An exposed β-strand beside a helix poses a mixed chemical problem for a binder. Backbone groups need well-aligned hydrogen-bond partners, hydrophobic side chains need cover from water, and charged residues need either solvent or a polar partner. Such a site is found on the target here, YukD, a protein of the WXG100 secretion system (Wss) from Lachnospiraceae. The binder is a 125-residue nanobody.

Target sequence: MIIVDVFVPAVDRTYNFSLNESVSIGSIISEVTEMIEQKERVHLAGNKAELRLYNKEKKCPLPEDNTLNECSIKTGESLILV

Starting nanobody: EVQLVESGGGLVQAGGSLRLFCAASGFSISDYLMAWLRQAPGKRREWVAYIYEDGSTNYADSVRDRFTISRDNAKNTVSLQMNSLKPEDTAIYFCAAFRVLGGSAGLGLIEIAHWGQGTQVTVSS

Here is the predicted structure of the unmutated complex.
């Protein structure tokens, strides 16, 4: 489990998440999106498949078929869900 | 009154050891993700070590194998054993309690509940 910040421009908020670095990024996007939507009682996108997870510092999209581990994401890094 | 109070900081020679303590009052740590964070001069606050409610732990790469976090829910304390200290470990160390919300398959939204005041650790070369 790693701890990261996730900025969500759609609600202009940053959240801290404990994430499993060994599961697919596609699964992480789905779970993180659902948790934020339930917490805020909003929709972040009409189609969840349109959301992507980015590394804020490198401004590159994280491949959905990879894991956070494979992308070398560490505790303390900042991500963007947009 | 809800408090987290750090102790055990001080001045130590490089290669030395310190043990930090964090005592909680006014709430039980048993339901919280407990963590040590640190802030060095001119740098952002960073995660050092954390320990989940179930006792599972993780560490920043820079301190892995040198630092050990532990919790004692009966005494309502968290500790950080710091071995093989380096000048780069010089910082103010903060104890923190986080709520973990939701999370299937180990995922969780974490929110700060309480911060300590911090304790200074200075490692001289």
């Amino acid at each position: 489990m790693i701890i990261v910040d996730v900025f969500v421009p759609a609600v202009d908020r940053t959240y801290n998440f404990s994430l499993n670095e060994s599961v697919s990024i596609g699964s992480i996007i789905s779970e993180v999106t659902e948790m934020i939507e339930q917490k805020e009682r909003v929709h972040l996108a009409g189609n969840k498949a349109e959301l992507r997870l980015y590394n804020k510092e490198k401004k590159c999209p994280l491949p959905e078929d990879n894991t956070l581990n494979e992308c070398s994401i560490k505790t303390g890094e900042s991500l963007i869900l947009v | 009154e809800v408090q987290l109070v750090e102790s055990g900081g001080g001045l130590v020679q490089a290669g030395g050891s310190l043990r930090l303590f964090c005592a909680a009052s006014g709430f039980s740590i048993s339901d919280y993700l407990m963590a040590w964070l640190r802030q060095a001069p001119g740098k952002r606050r960073e995660w050092v070590a954390y320990i989940y409610e179930d006792g599972s732990t993780n560490y920043a790469d820079s301190v892995r194998d040198r630092f050990t976090i532990s919790r004692d829910n009966a005494k309502n304390t968290v500790s950080l054993q710091m071995n093989s200290l380096k000048p780069e470990d010089t910082a103010i160390y903060f104890c923190a309690a986080f709520r973990v919300l939701g999370g299937s398959a180990g995922l969780g939204l974490i929110e700060i509940a309480h911060w300590g005041q911090g304790t200074q650790v200075t490692v001289s070369s």

Residues are numbered sequentially along each chain, without an antibody numbering scheme. All structures and binding changes are computed rather than measured, and reflect how a predictive model judges each variant's interface.

At the start, the binder's CDR3 loop lies along the target strand, with Gly108 and Ile110 making backbone hydrogen bonds to target Ser18 and Asn16. Binder Trp47 in the framework and Tyr50 in CDR2 rest against target Ile3 and Thr75. Each design is made from, and compared with, the best one so far, called the parent sequence.

## Design 1: Positions 52 and 109

Together, p.Tyr52Leu and p.Leu109Trp are predicted to leave the binder holding the target far less tightly. In the parent sequence, Tyr52 touches target Met1 and hydrogen-bonds to Ser18, while Leu109 lies against target Tyr15, Phe17 and Lys39. The variant cannot be placed reliably on the target. The lost hydroxyl or the bulky indole could be responsible, and this pair does not separate them.

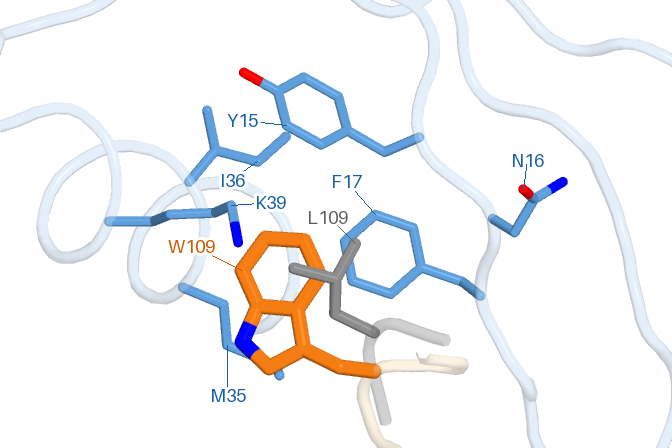
The p.Leu109Trp swap near target Tyr15, Phe17 and Lys39, with the old side chain gray, the new one orange and target residues blue. The close-ups each come from a single predicted structure, whose polar contacts are dashed; some don't hold up in repeat predictions, and the text doesn't count them.

## Design 2: Lysine at 109

For binding to the target, p.Leu109Lys is computed to be highly unfavorable, and no dependable arrangement of the complex emerges. Lysine would bring a positive charge to the aromatic patch that leucine covers, close to the target's own Lys39, which plausibly explains the loss.

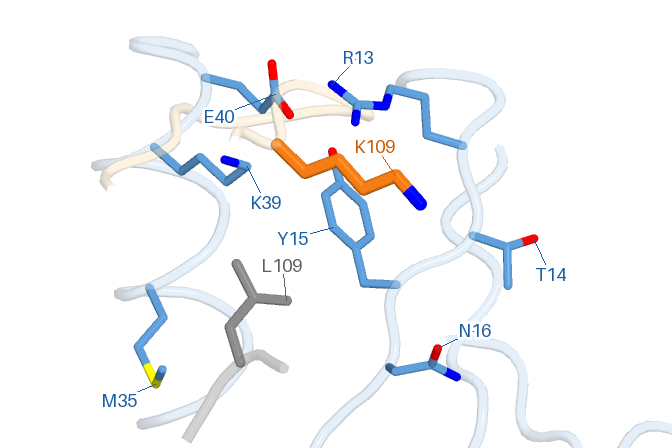
The p.Leu109Lys variant laid onto the earlier design's pose, with target residues including Tyr15, Met35 and Lys39.

## Design 3: Leucine at 102

The predicted affinity of the p.Gly102Leu variant, set against the parent sequence, comes out behind. This CDR3 position only grazes target Met35 before and after the swap, so the contacts do not explain the result. The loop may need glycine's backbone freedom.

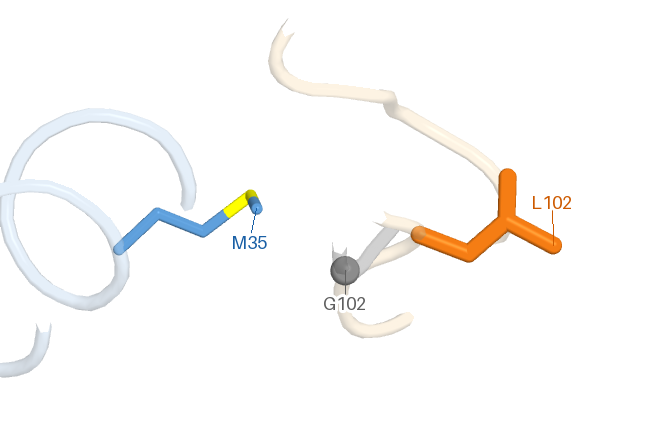
The p.Gly102Leu swap beside target Met35.

## Design 4: Positions 107 and 108

Carrying p.Leu107Tyr and p.Gly108Thr, the binder is severely impaired in modelled binding. In the parent sequence, Leu107 meets target Leu19 and Glu31, between strand and helix, and Gly108 pairs with the backbone of target Ser18. The new complex is too uncertain to interpret. Tyrosine may be too large for that space, although threonine could also contribute.

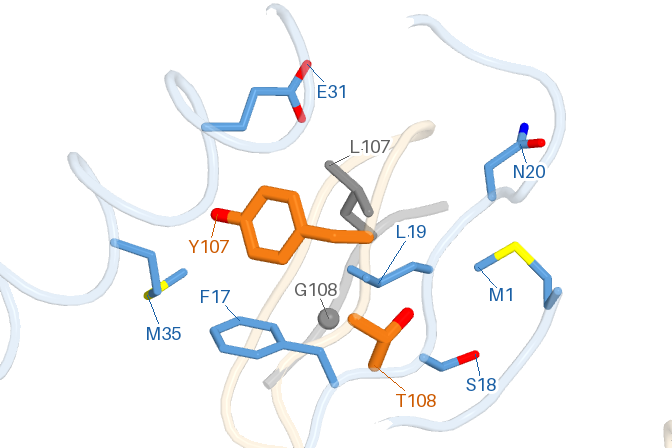
The p.Leu107Tyr and p.Gly108Thr swaps near target Ser18, Leu19 and Glu31.

## Design 5: Positions 108 and 111

With p.Gly108Tyr and p.Glu111Phe, predicted binding weakens sharply, and the binder finds no convincing placement. One swap puts a large ring where the loop pairs with target Ser18, and the other removes the carboxylate that forms a salt bridge with target Lys39. Either could be costly. The starting nanobody remains the parent sequence.

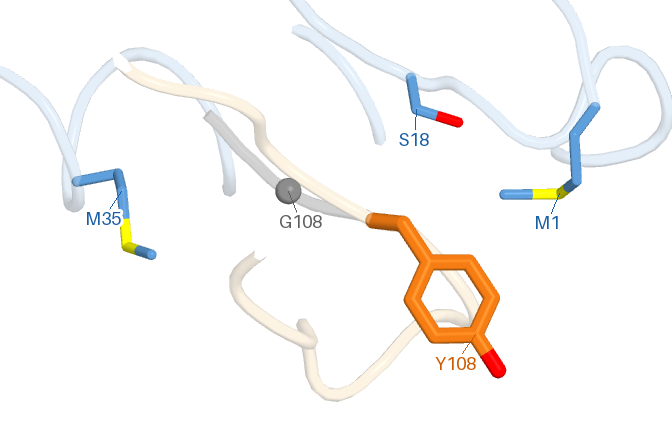
The p.Gly108Tyr swap with target Met1, Ser18 and Met35.

## Design 6: Valine at 107

Bearing p.Leu107Val, the binder is expected to bind the target more strongly. Valine keeps leucine's contacts with target Leu19 and Glu31, and adds Phe17 on the strand and Val32 and Met35 on the helix. A smaller side chain can touch more of a surface if it fits better, and this compact, β-branched one probably settles further into the groove. The swap is carried forward.

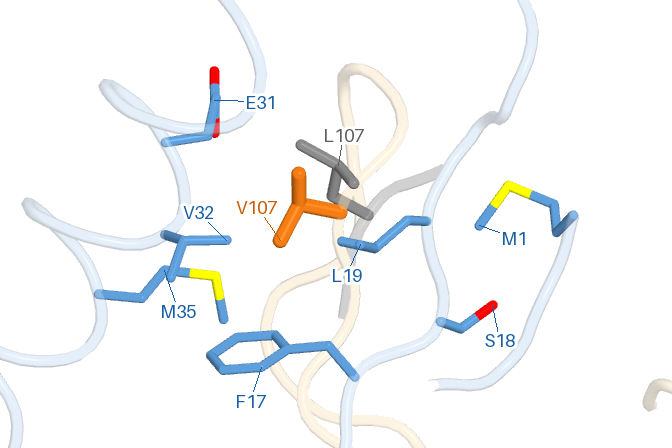
The p.Leu107Val swap among target Phe17, Leu19, Glu31, Val32 and Met35.

## Design 7: Arginine at 110

The p.Ile110Arg swap is predicted to leave the binder far more loosely attached. Ile110 lies against target Ile3, Asn16, Phe17 and Ser18 while hydrogen-bonding to the Asn16 backbone. The arginine variant yields no trustworthy complex. A long, charged side chain probably cannot supply the compact hydrophobic cover that isoleucine gives these strands.

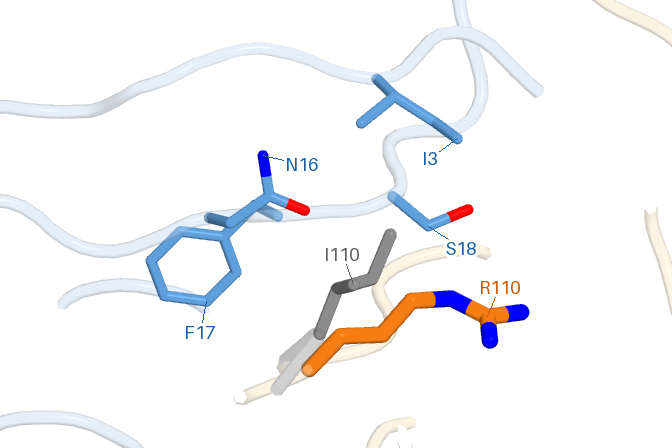
The p.Ile110Arg swap with target Ile3, Asn16, Phe17 and Ser18.

## Design 8: Positions 108 and 110

The computed effect of p.Gly108Ile with p.Ile110Leu on target binding is favorable. Ile108 keeps the backbone bond to target Ser18 and adds packing against Met1. Leu110 retains target Ile3 and Asn16, including the backbone bond, but gives up Phe17 and Ser18.

Elsewhere, binder Leu33 reaches target Ile3, binder Arg44 forms a salt bridge with target Glu57, and binder Ser104 regains a hydrogen bond to target Glu31. Binder Asp61 stops packing against target Lys74, and binder Leu109 and Glu111 lose contact with target Lys39. Extra hydrophobic burial over intact strand pairing may explain the gain, but neither swap can be credited alone. Both enter the parent sequence.

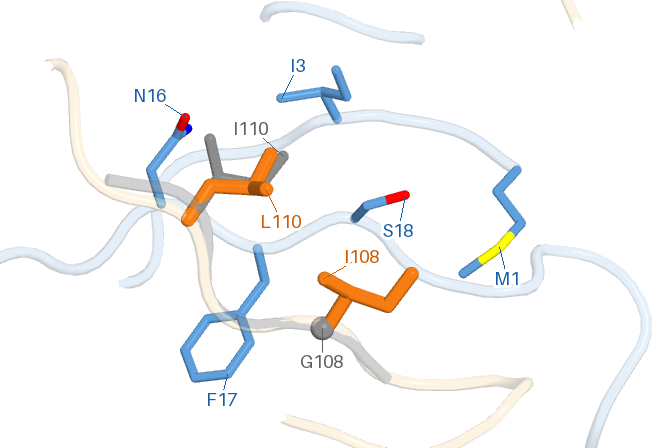
The p.Gly108Ile and p.Ile110Leu swaps near target Met1, Ile3, Asn16 and Ser18.

## Design 9: Histidine at 52

In predicted affinity, the p.Tyr52His variant falls far behind the parent sequence. Tyr52 rests on target Ser18 and hydrogen-bonds to it, whereas histidine makes no lasting contact, probably because it is too short. Binder Tyr50 also loses its hydrogen bond to target Thr75. Binder Asp61 touches target Lys74 again, but binder Arg44 trades its salt bridge for a place near the like-charged target Lys56.

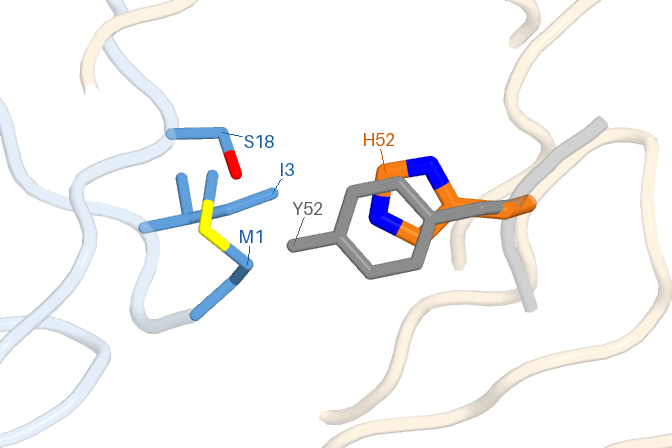
The p.Tyr52His swap with target Met1, Ile3 and Ser18.

## Design 10: Proline at 53

Carrying p.Glu53Pro, the binder is improved in modelled binding relative to the parent sequence. Neither residue at this CDR2 position holds a contact with the target, and the salt bridge from binder Arg44 to target Glu57 disappears, so contacts do not account for the gain. Proline restricts backbone rotation and might steady the neighboring Tyr52. The swap is kept.

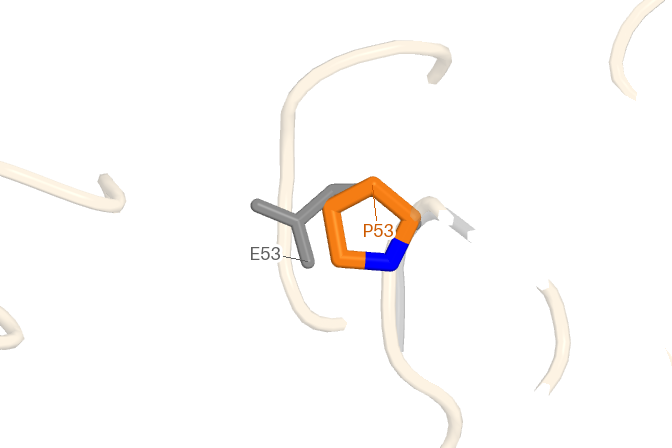
The p.Glu53Pro swap, with no target residue close enough to be drawn.

## Design 11: Positions 104 and 106

With p.Ser104Met and p.Gly106Val, predicted binding holds roughly steady. Met104 gives up serine's hydrogen bond to target Glu31 and only brushes Met1. Val106 keeps glycine's backbone bond to target Asn20 and adds packing against Glu31, while the backbone of binder Ala105 gains a hydrogen bond to target Asn20. Gains and losses may cancel, and neither swap is kept.

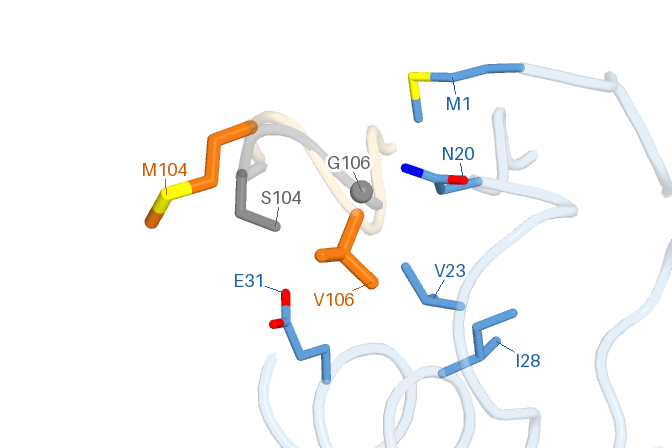
The p.Ser104Met and p.Gly106Val swaps near target Met1, Asn20 and Glu31.

## Design 12: Positions 33 and 103

Bearing p.Leu33Val and p.Gly103Glu, the binder is expected to bind much less strongly. In CDR1, the shorter Val33 no longer reaches target Ile3. Glu103, like the glycine before it, only skims target Met35, and binder Ile108 gains packing against target Ser18. The cost could come from the lost hydrophobic contact, from a charged and less flexible residue in CDR3, or from both.

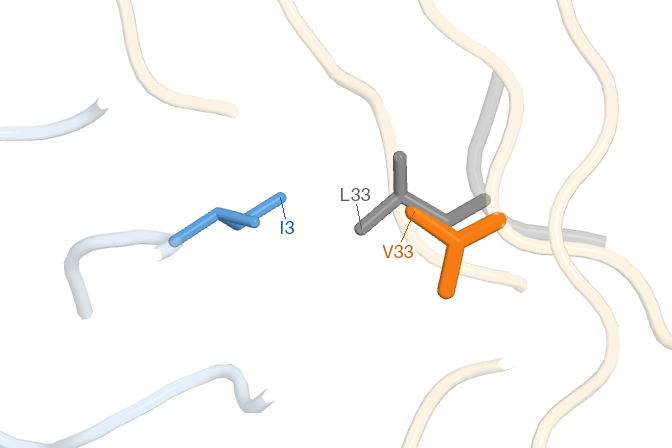
The p.Leu33Val swap beside target Ile3.

## Design 13: Positions 52 and 110

Combined, p.Tyr52Asn and p.Leu110Asn leave the binder with a far weaker predicted grip. No reliable complex shows the new contacts. Asparagine probably lacks both the reach of Tyr52 toward target Ser18 and the hydrophobic surface that Leu110 offers target Ile3, though the share of each swap is unknown.

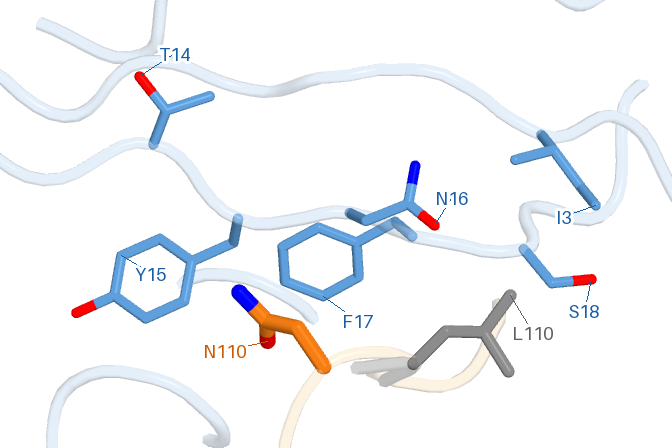
The p.Leu110Asn swap near target Ile3, Asn16, Phe17 and Ser18.

## Design 14: Threonine at 109

Against this target, p.Leu109Thr is computed to be strongly unfavorable. Leucine spans target Tyr15 and Phe17, whereas threonine touches only Phe17. Taken with the lysine variant, this suggests that the aromatic patch needs a side chain that is both nonpolar and long enough to cover it.

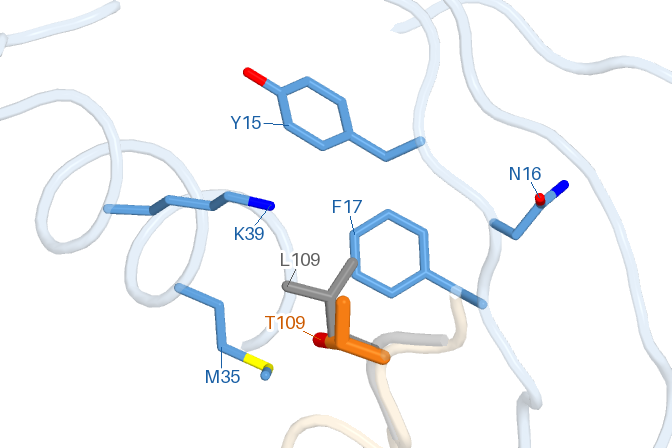
The p.Leu109Thr swap with target residues including Tyr15 and Phe17.

## Design 15: Histidine at 52, beside Pro53

Set against a parent sequence that now contains Pro53, the p.Tyr52His variant comes out far behind in predicted affinity. Histidine makes only glancing contact with target Ser18, and the hydrogen bond is gone. The wider changes of design 9 do not recur, which points to the local loss as the likely cause.

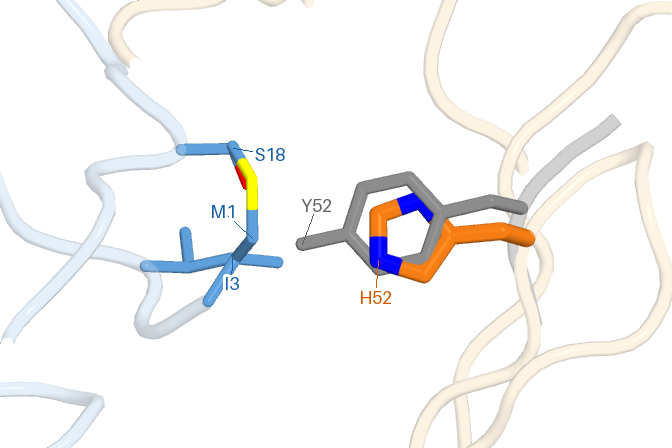
The p.Tyr52His swap alongside target Met1, Ile3 and Ser18.

## Design 16: Valine at 52

Carrying p.Tyr52Val, the binder is greatly impaired in modelled binding. Valine has neither ring nor hydroxyl and loses touch with target Ser18. Binder Tyr50 loses its hydrogen bond to target Thr75, and a new contact between binder Val107 and target Ile28 apparently does not compensate. Every replacement tried at 52 is shorter than tyrosine, so reach seems to matter.

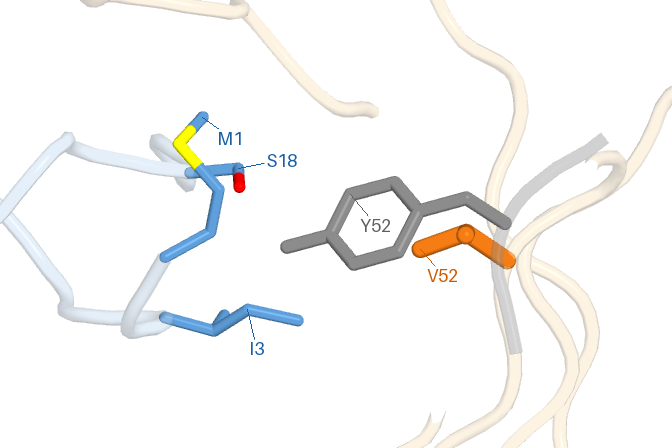
The p.Tyr52Val swap with target Met1, Ile3 and Ser18.

## What the predictions favor

Design 10 is the best of the series. It carries p.Glu53Pro, p.Leu107Val, p.Gly108Ile and p.Ile110Leu, and is predicted to bind far better than the start, with a confidently modelled interface.

Final nanobody: EVQLVESGGGLVQAGGSLRLFCAASGFSISDYLMAWLRQAPGKRREWVAYIYPDGSTNYADSVRDRFTISRDNAKNTVSLQMNSLKPEDTAIYFCAAFRVLGGSAGVILLEIAHWGQGTQVTVSS

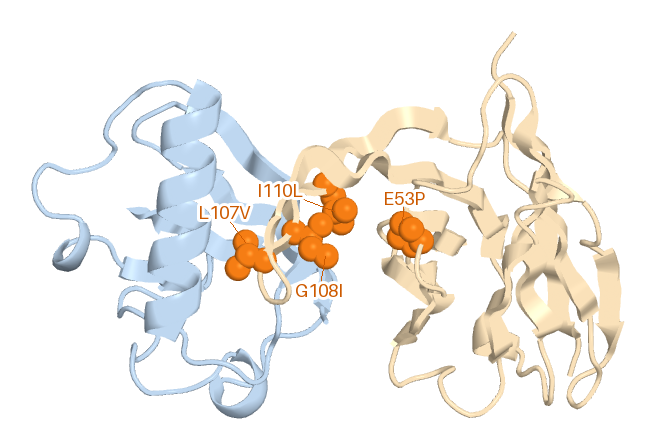
The whole final complex, with the target pale blue, the binder pale orange and side chains that differ from the start as orange spheres.

The predictions favor a CDR3 whose backbone at 106, 108 and 110 pairs with target Asn20, Ser18 and Asn16, with aliphatic side chains covering the surface on either side. Compact Val107 suits the groove between strand and helix, and Leu109 spans target Tyr15 and Phe17. Ile108 and Leu110, favored as a pair, cover target Met1 and Ile3.

Outside CDR3, they favor tyrosine at 52, reaching target Ser18, with proline next to it. Binder Leu33, Trp47 and Tyr50 gather around target Ile3, while binder Asn58, Asp61 and Ser104 make polar links to target Met1, Lys74 and Glu31, although none of these supporting positions is tested alone.

The predictions argue against positive charge at 109 or 110, a small polar residue at 109, a shorter side chain at 52 and leucine in place of Gly102. Aromatic rings at 107 to 109 also look risky, but that evidence comes only from paired swaps.